# Molecular recognition of an Xre-like domain by a minibinder

The target was an antitoxin Xre-like helix-turn-helix domain-containing protein from Gammaproteobacteria.

Target sequence: MLATNRVQAKTVNKVESRVLAKAVTKLFKYWGISQDAQCSLLGISPSSRKKIKSMEEGLVGIPTGRDSYERVGYLLAIHKALRLLYPQNPELLYGWVTMRNQKFDGRTPLEVMTEDGYLGIAKVSRYLDMNRVH

Starting binder sequence: SIYRFLASFFSSPDEAFEFFVDYLDEMTDDDVEEVIEILESFADGPDAETVREYIEEIRELRRR

Predicted starting complex, target first:
């Protein structure tokens, strides 16, 4: 019942894919995270990091992959949730993912997302959704 | 469409318009209306005039 933020590949055309790619890479810049972390969040090899530059420029869409669009959907949902939680605090809005968090046993949310893969990204997104309700 | 996932992505109508403007020629009419809805989300705040100006600009670009 908590699948409301999913983006599925078969419902996304080429223009939409380029828009999503530009949005998620803009989010990575707001978070100030490394290219290795960006590749990990997108589920692509570090050897494909040049694709990130093309995504930023609006030239290519989301990389093809099993979970690629679902990852992007959760990442954008994380940003949406943080904007709702911290509408007037840009330091928390953009810094939250790199801050250590007791709810993740001392890991940062970024560590959870990069180390635990797709399920880690989903976990962080769902955690933020539960906090908005509370 | 997927553009509603970006509804809360932007912090200002300026940011939203600048993000989408280069894609407007490639979008369907329904997609463009979703972008207009994103801009309208700022209309209840101090940017109401800016929102109206951007929406009119989008509609003018689409009339060509």

However plausible, the structures and binding effects described here were computed, not measured.

## The first helix and its adjoining loop

The first candidate gave the binder valine in place of Ile2, alanine in place of Phe9, methionine in place of Phe20 and glutamate in place of Asp31. The predicted effect was strongly negative relative to the parent sequence, meaning the best design so far. No reliable complex could be modelled. Binder Phe9 had rested against target Ala23, Lys26, Leu27, Leu76 and His79, making loss of its ring a plausible, though unisolated, cause.

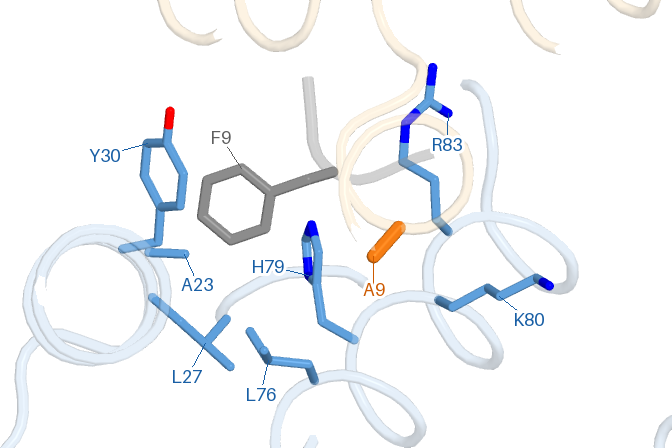
Alanine in place of binder Phe9, with the old side chain gray, the new one orange and target residues, including Leu27, Leu76 and His79, blue. Dashes in these pictures mark polar contacts in a single prediction; the text follows the consensus of the predictions, so the two can differ.

Glutamine in place of Phe5, together with histidine in place of Phe9, had a negative predicted effect. Glutamine only grazed target Val7, where phenylalanine had packed against Asn5 and Val7. Histidine kept target Leu76 and His79 but lost Ala23, Lys26 and Leu27, suggesting that a smaller, polar ring covered this patch less well.

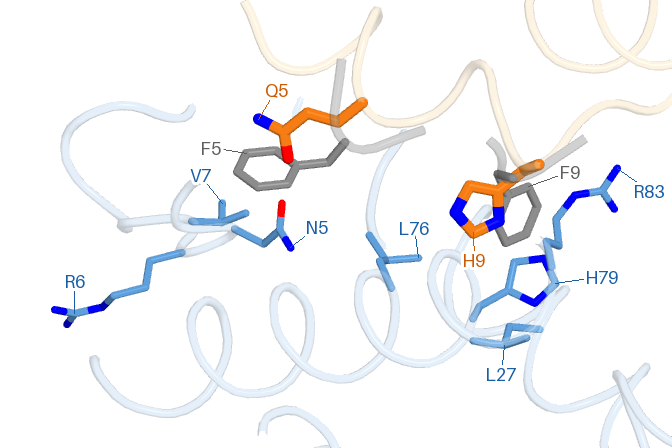
Histidine in place of Phe9 and glutamine in place of Phe5, near target Val7, Leu76 and His79.

With alanine in place of Leu6, the predicted effect was neutral, and the parent sequence was kept, as after every neutral result. Leucine's packing against target Ala23 and Leu76 disappeared, but binder Ile2 gained target Val12 and Val19, and binder Phe5 gained target Leu20, perhaps compensating.

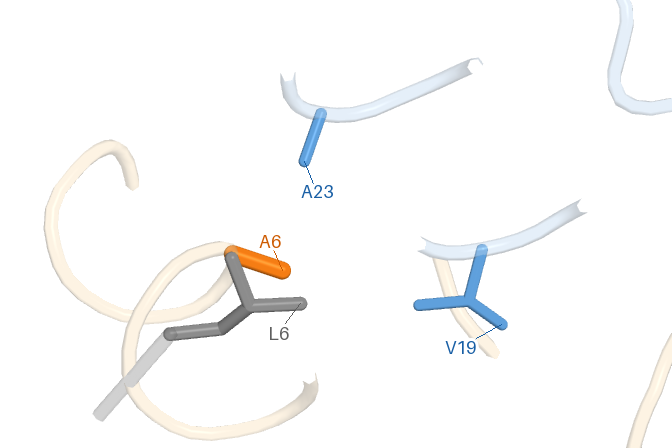
Alanine in place of Leu6, near target Val19 and Ala23, with the old binder superimposed on the new pose.

The next candidate carried arginine in place of Leu6, leucine in place of both Phe9 and Ser11, and glutamine in place of Tyr23. Its predicted effect was strongly negative, and its placement on the target was uncertain. Removing interface rings while introducing a charge beside target Ala23 and Leu76 may have undermined the hydrophobic face.

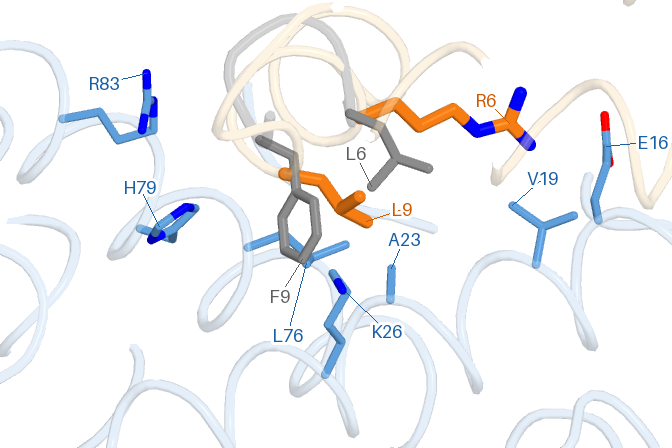
Leucine in place of Phe9 and arginine in place of Leu6, superimposed on the earlier pose near target Ala23, Leu76 and His79.

## The second helix and the loop before it

Aspartate in place of Glu15 was neutral in the prediction. Glutamate had packed against target Lys26 and hydrogen-bonded to Tyr30. The shorter acid formed a salt bridge with Lys26 instead, apparently an even trade.

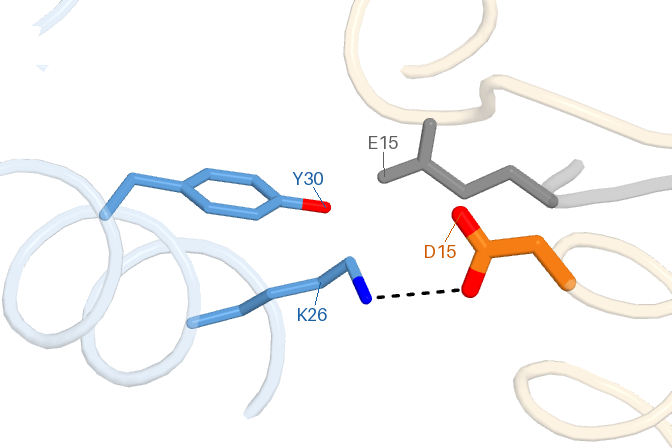
Aspartate in place of Glu15, near target Lys26 and Tyr30.

Phenylalanine in place of Tyr23 had a positive predicted effect and entered the parent sequence. The ring still lay against target Arg18, Val19 and Lys22, and now reached Gly58, while binder Phe5 gained target Leu76. Arginine and lysine have hydrocarbon stems beneath their charged tips, so this surface may have suited a ring with no hydroxyl to accommodate.

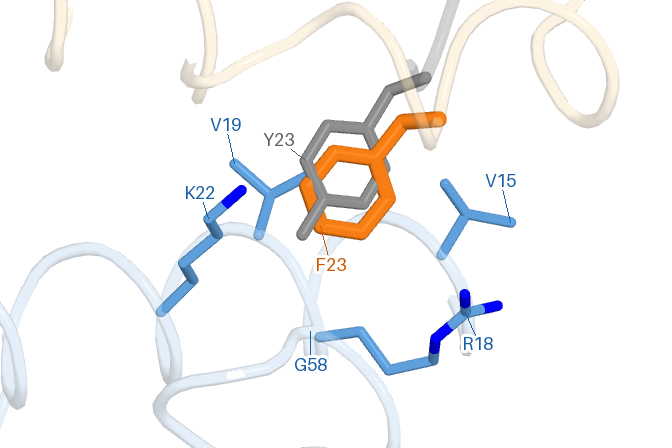
Phenylalanine in place of Tyr23, near target Arg18, Val19, Lys22 and Gly58.

For histidine in place of Phe10, the predicted effect was negative. The contacts did not explain it: both residues merely brushed target Arg83, with histidine also grazing Lys26. Phenylalanine may have helped shape the binder's own loop.

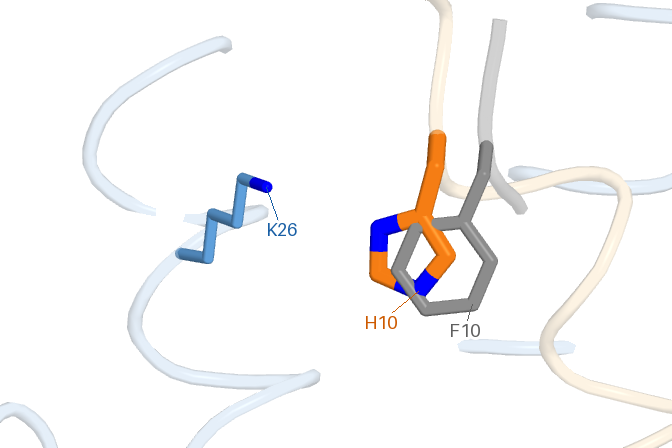
Histidine in place of Phe10, near target Lys26.

Glycine in place of Ser8 and leucine in place of Met27 together gave a positive predicted effect, and both were carried forward. Position 8 kept its backbone hydrogen bond to target Arg83, and position 27 still only skimmed target Val15. Elsewhere, binder Phe9 gained a backbone hydrogen bond to Arg83 and binder Phe19 reached target Lys26, although binder Tyr3 and Leu6 lost packing. Glycine's backbone freedom may have let the loop settle, but neither edit was tested alone.

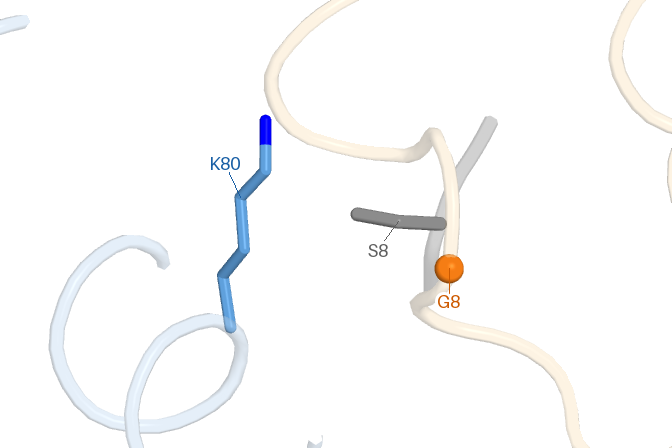
Glycine in place of Ser8, near target Lys80.

## The amino terminus and the charged rim

Valine in place of Ile2 produced a neutral predicted effect. It kept target Glu16 and Leu20 and exchanged Val19 for Val12, so a smaller branched side chain seemed sufficient.

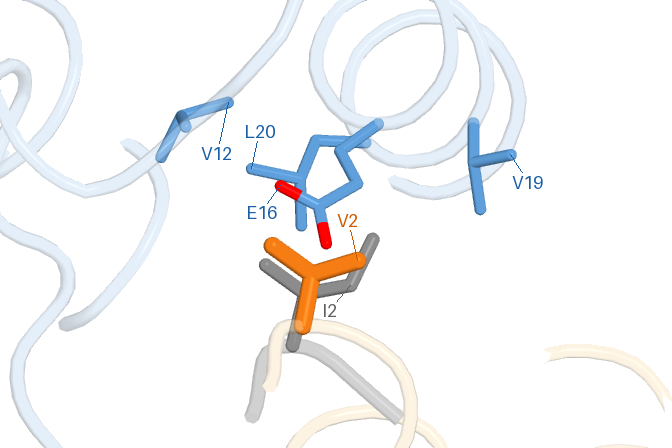
Valine in place of Ile2, near target Val12, Glu16, Val19 and Leu20.

Another candidate combined glutamate in place of both Ala7 and Asp30, threonine in place of Ser41 and alanine in place of Arg63. The predicted effect was again neutral. Binder Glu7 formed a salt bridge with target Lys80, while the other positions made no lasting contact. Exposed ion pairs often add little, because water already solvates both charges well.

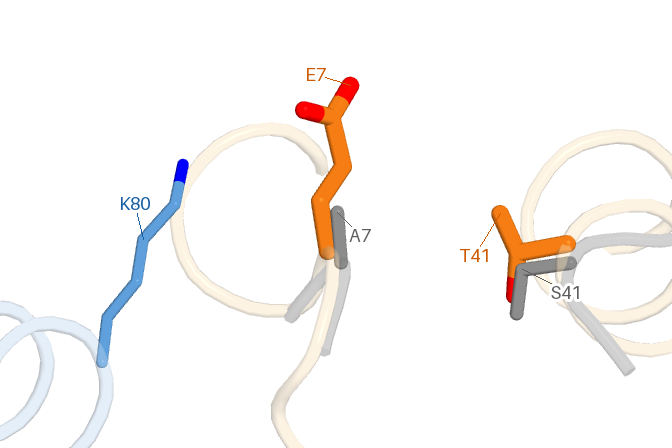
Glutamate in place of Ala7 and threonine in place of Ser41, shown with target Lys80.

Phenylalanine in place of Ile2, asparagine in place of Phe5, glutamine in place of Glu15 and lysine in place of Glu26 were jointly neutral in the prediction. Position 2 kept its partners, but position 5 disengaged and the salt bridges to target Lys26 and Arg18 vanished. New packing of binder Tyr3 against target Glu16 and Val19 may have offset the losses.

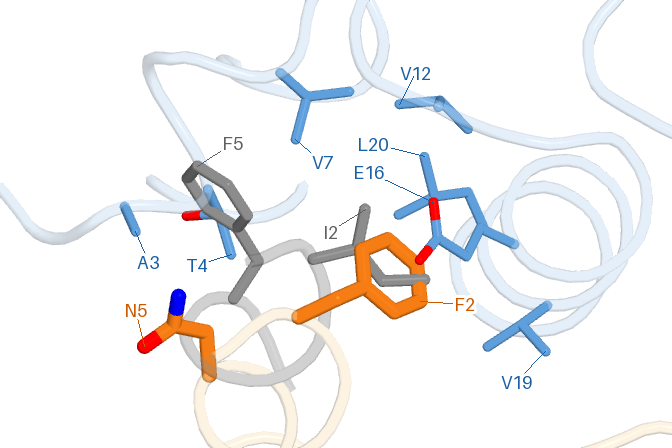
Phenylalanine in place of Ile2 and asparagine in place of Phe5, near target Val7, Glu16, Val19 and Leu20.

## The middle of the second helix

Next came tyrosine in place of both Ile2 and Phe19, leucine in place of Phe5 and valine in place of Glu15. The predicted effect was strongly negative. Binder Tyr19 hydrogen-bonded to the backbone of target Val19 and Ala23, yet position 15 lost its contacts and binder Phe9 parted from target Lys26, Leu27 and Tyr30. The added hydroxyl may have disturbed neighbouring packing, though the other edits could share the blame.

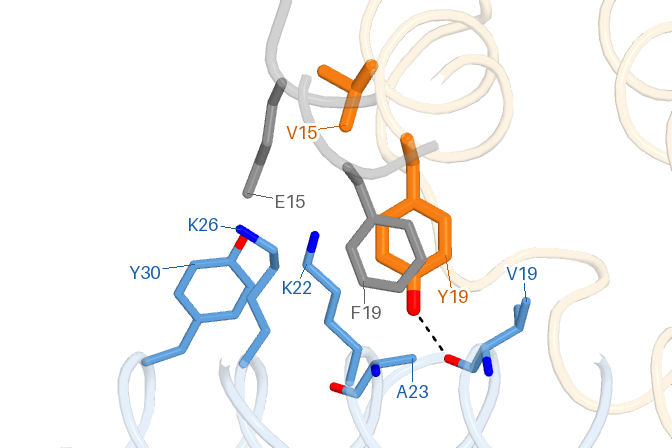
Tyrosine in place of Phe19 and valine in place of Glu15, near target Val19, Ala23, Lys26 and Tyr30.

On its own, tryptophan in place of Phe19 had a strongly negative predicted effect. It retained packing against target Lys22, Ala23 and Lys26 but lost Val19 and the backbone hydrogen bond to Lys22. Binder Ile2 and Phe9 also lost packing. Despite gains at binder Phe5 and Leu6, the larger ring probably forced a poorer overall fit.

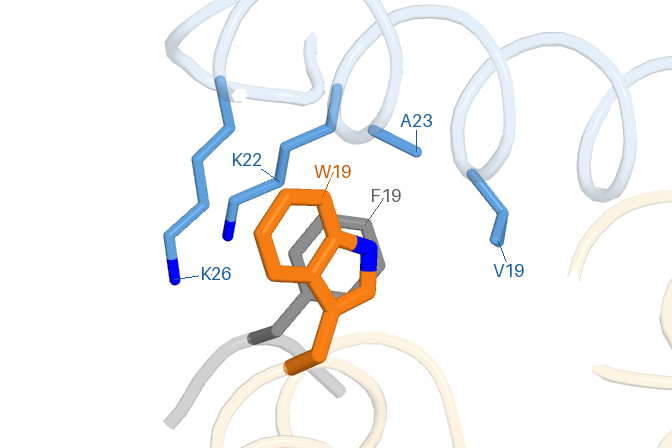
Tryptophan in place of Phe19, near target Val19, Lys22, Ala23 and Lys26.

## The flanks of the interface

Leucine in place of Phe5, serine in place of Asp31, isoleucine in place of Leu61 and lysine in place of Arg62 had a positive predicted effect, and all joined the parent sequence. Binder Leu5 kept target Leu76 and traded Arg6 and Val7 for Asn5. Serine removed a negative charge beside target Glu16, plausibly easing repulsion, while positions 61 and 62 stayed out of the interface. No single edit could be credited.

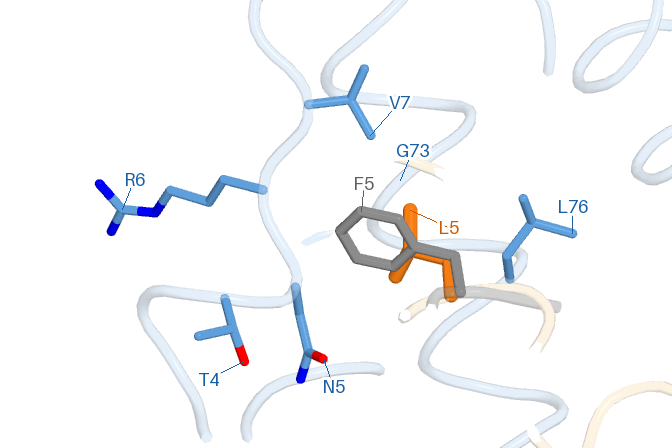
Leucine in place of Phe5, near target Asn5, Arg6, Val7 and Leu76.

With alanine in place of Leu5, aspartate in place of Glu18, leucine in place of Phe20 and methionine in place of Glu26, the predicted effect was negative. Alanine scarcely reached target Asn5 and Leu76, and methionine lay against target Arg18 without a salt bridge. Similar losses had been tolerated earlier, so the edits at 18 and 20 may also have mattered, despite their marginal contact.

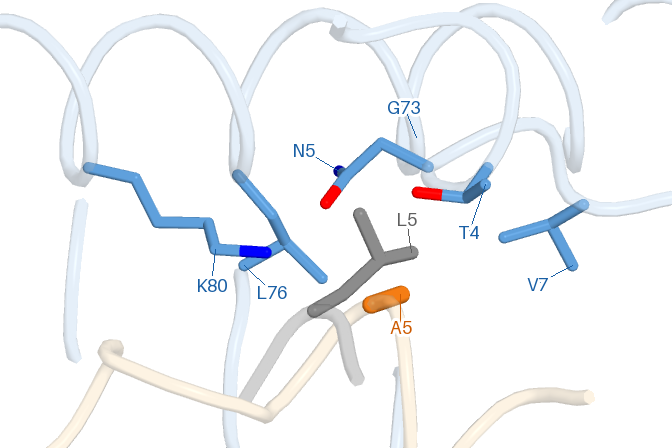
Alanine in place of Leu5, near target Asn5, Val7, Leu76 and Lys80.

The predicted effect of glutamate in place of Phe23 was negative. It formed salt bridges with target Arg18 and Lys22 but gave up the ring's packing against them and Val19. This positively charged patch appeared to reward nonpolar coverage more than an opposite charge.

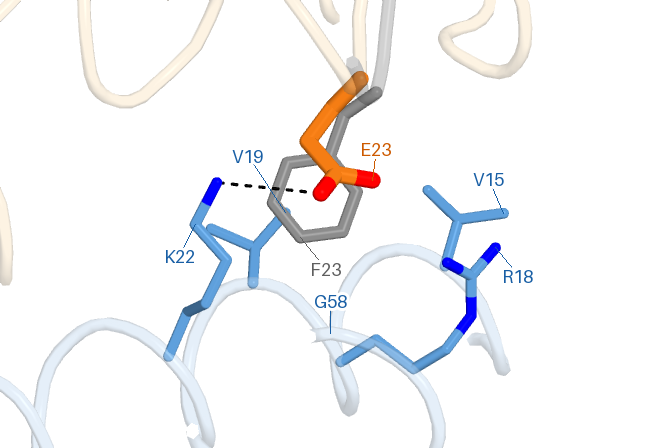
Glutamate in place of Phe23, near target Arg18, Val19 and Lys22.

A candidate with serine in place of Ile2, methionine in place of Arg4, tyrosine in place of Phe10 and glutamine in place of Glu18 showed a strongly negative predicted effect. Serine hydrogen-bonded to target Glu16 and Tyr69 but left Val19 and Leu20. Binder positions 4 and 10 lost their backbone hydrogen bonds to target Lys80 and Arg83, respectively, so the damage may have been cumulative.

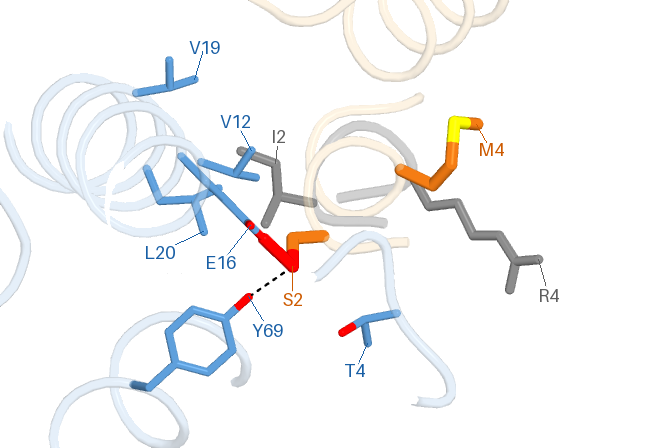
Serine in place of Ile2 and methionine in place of Arg4, shown with target Glu16, Val19, Leu20 and Tyr69.

Threonine in place of Ile2, leucine in place of Tyr3, glutamate in place of Ser11 and alanine in place of Val51 gave a neutral predicted effect. Threonine packed only against target Val12, but binder Leu3 took over target Glu16 and Val19, and binder Leu6 regained target Ala23 and Leu76. Neighbours apparently made up for the missing isoleucine.

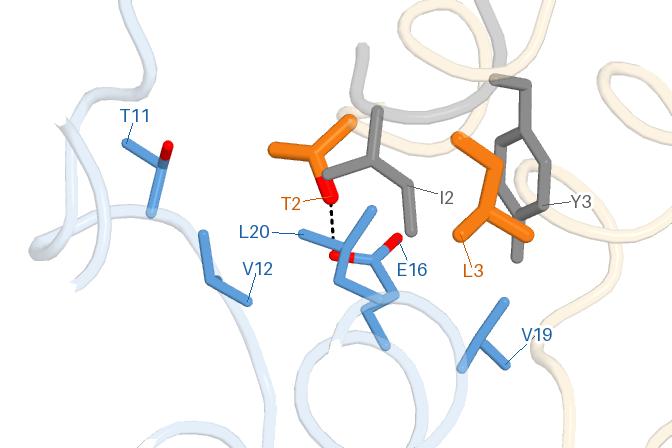
Threonine in place of Ile2 and leucine in place of Tyr3, near target Val12, Glu16, Val19 and Leu20.

## The interface as a whole

The best design carried the new residues Leu5, Gly8, Phe23, Leu27, Ser31, Ile61 and Lys62. It was predicted to be far better than the start, with a confidently modelled interface.

Final binder sequence: SIYRLLAGFFSSPDEAFEFFVDFLDELTDDSVEEVIEILESFADGPDAETVREYIEEIREIKRR

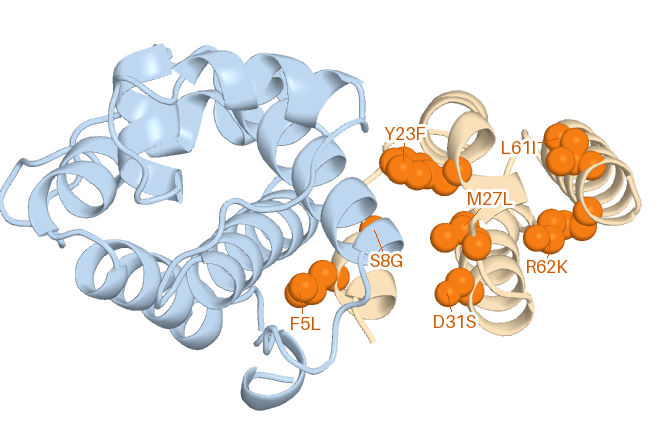
The final complex, with the target pale blue, the binder pale orange and side chains that differ from the start as orange spheres.

The predictions favored an interface built on binder phenylalanines: Phe19 against target Val19, Lys22, Ala23 and Lys26, Phe23 across target Arg18, Val19 and Lys22, and Phe9 among target Leu27, Tyr30, Leu76 and His79, although Phe9 was never edited alone. They also favored keeping binder Phe10 in a loop whose backbone met target Arg83. Combined edits lent less certain support to Gly8, Leu5 and an uncharged position 31, while binder positions 2, 6, 15 and 26 tolerated some variation.

The predictions argued against a bulkier ring at position 19, an acid at 23, histidine at 10 and, less directly, smaller side chains at 9. They gave no support to trading the central aromatic packing for extra salt bridges or hydrogen bonds.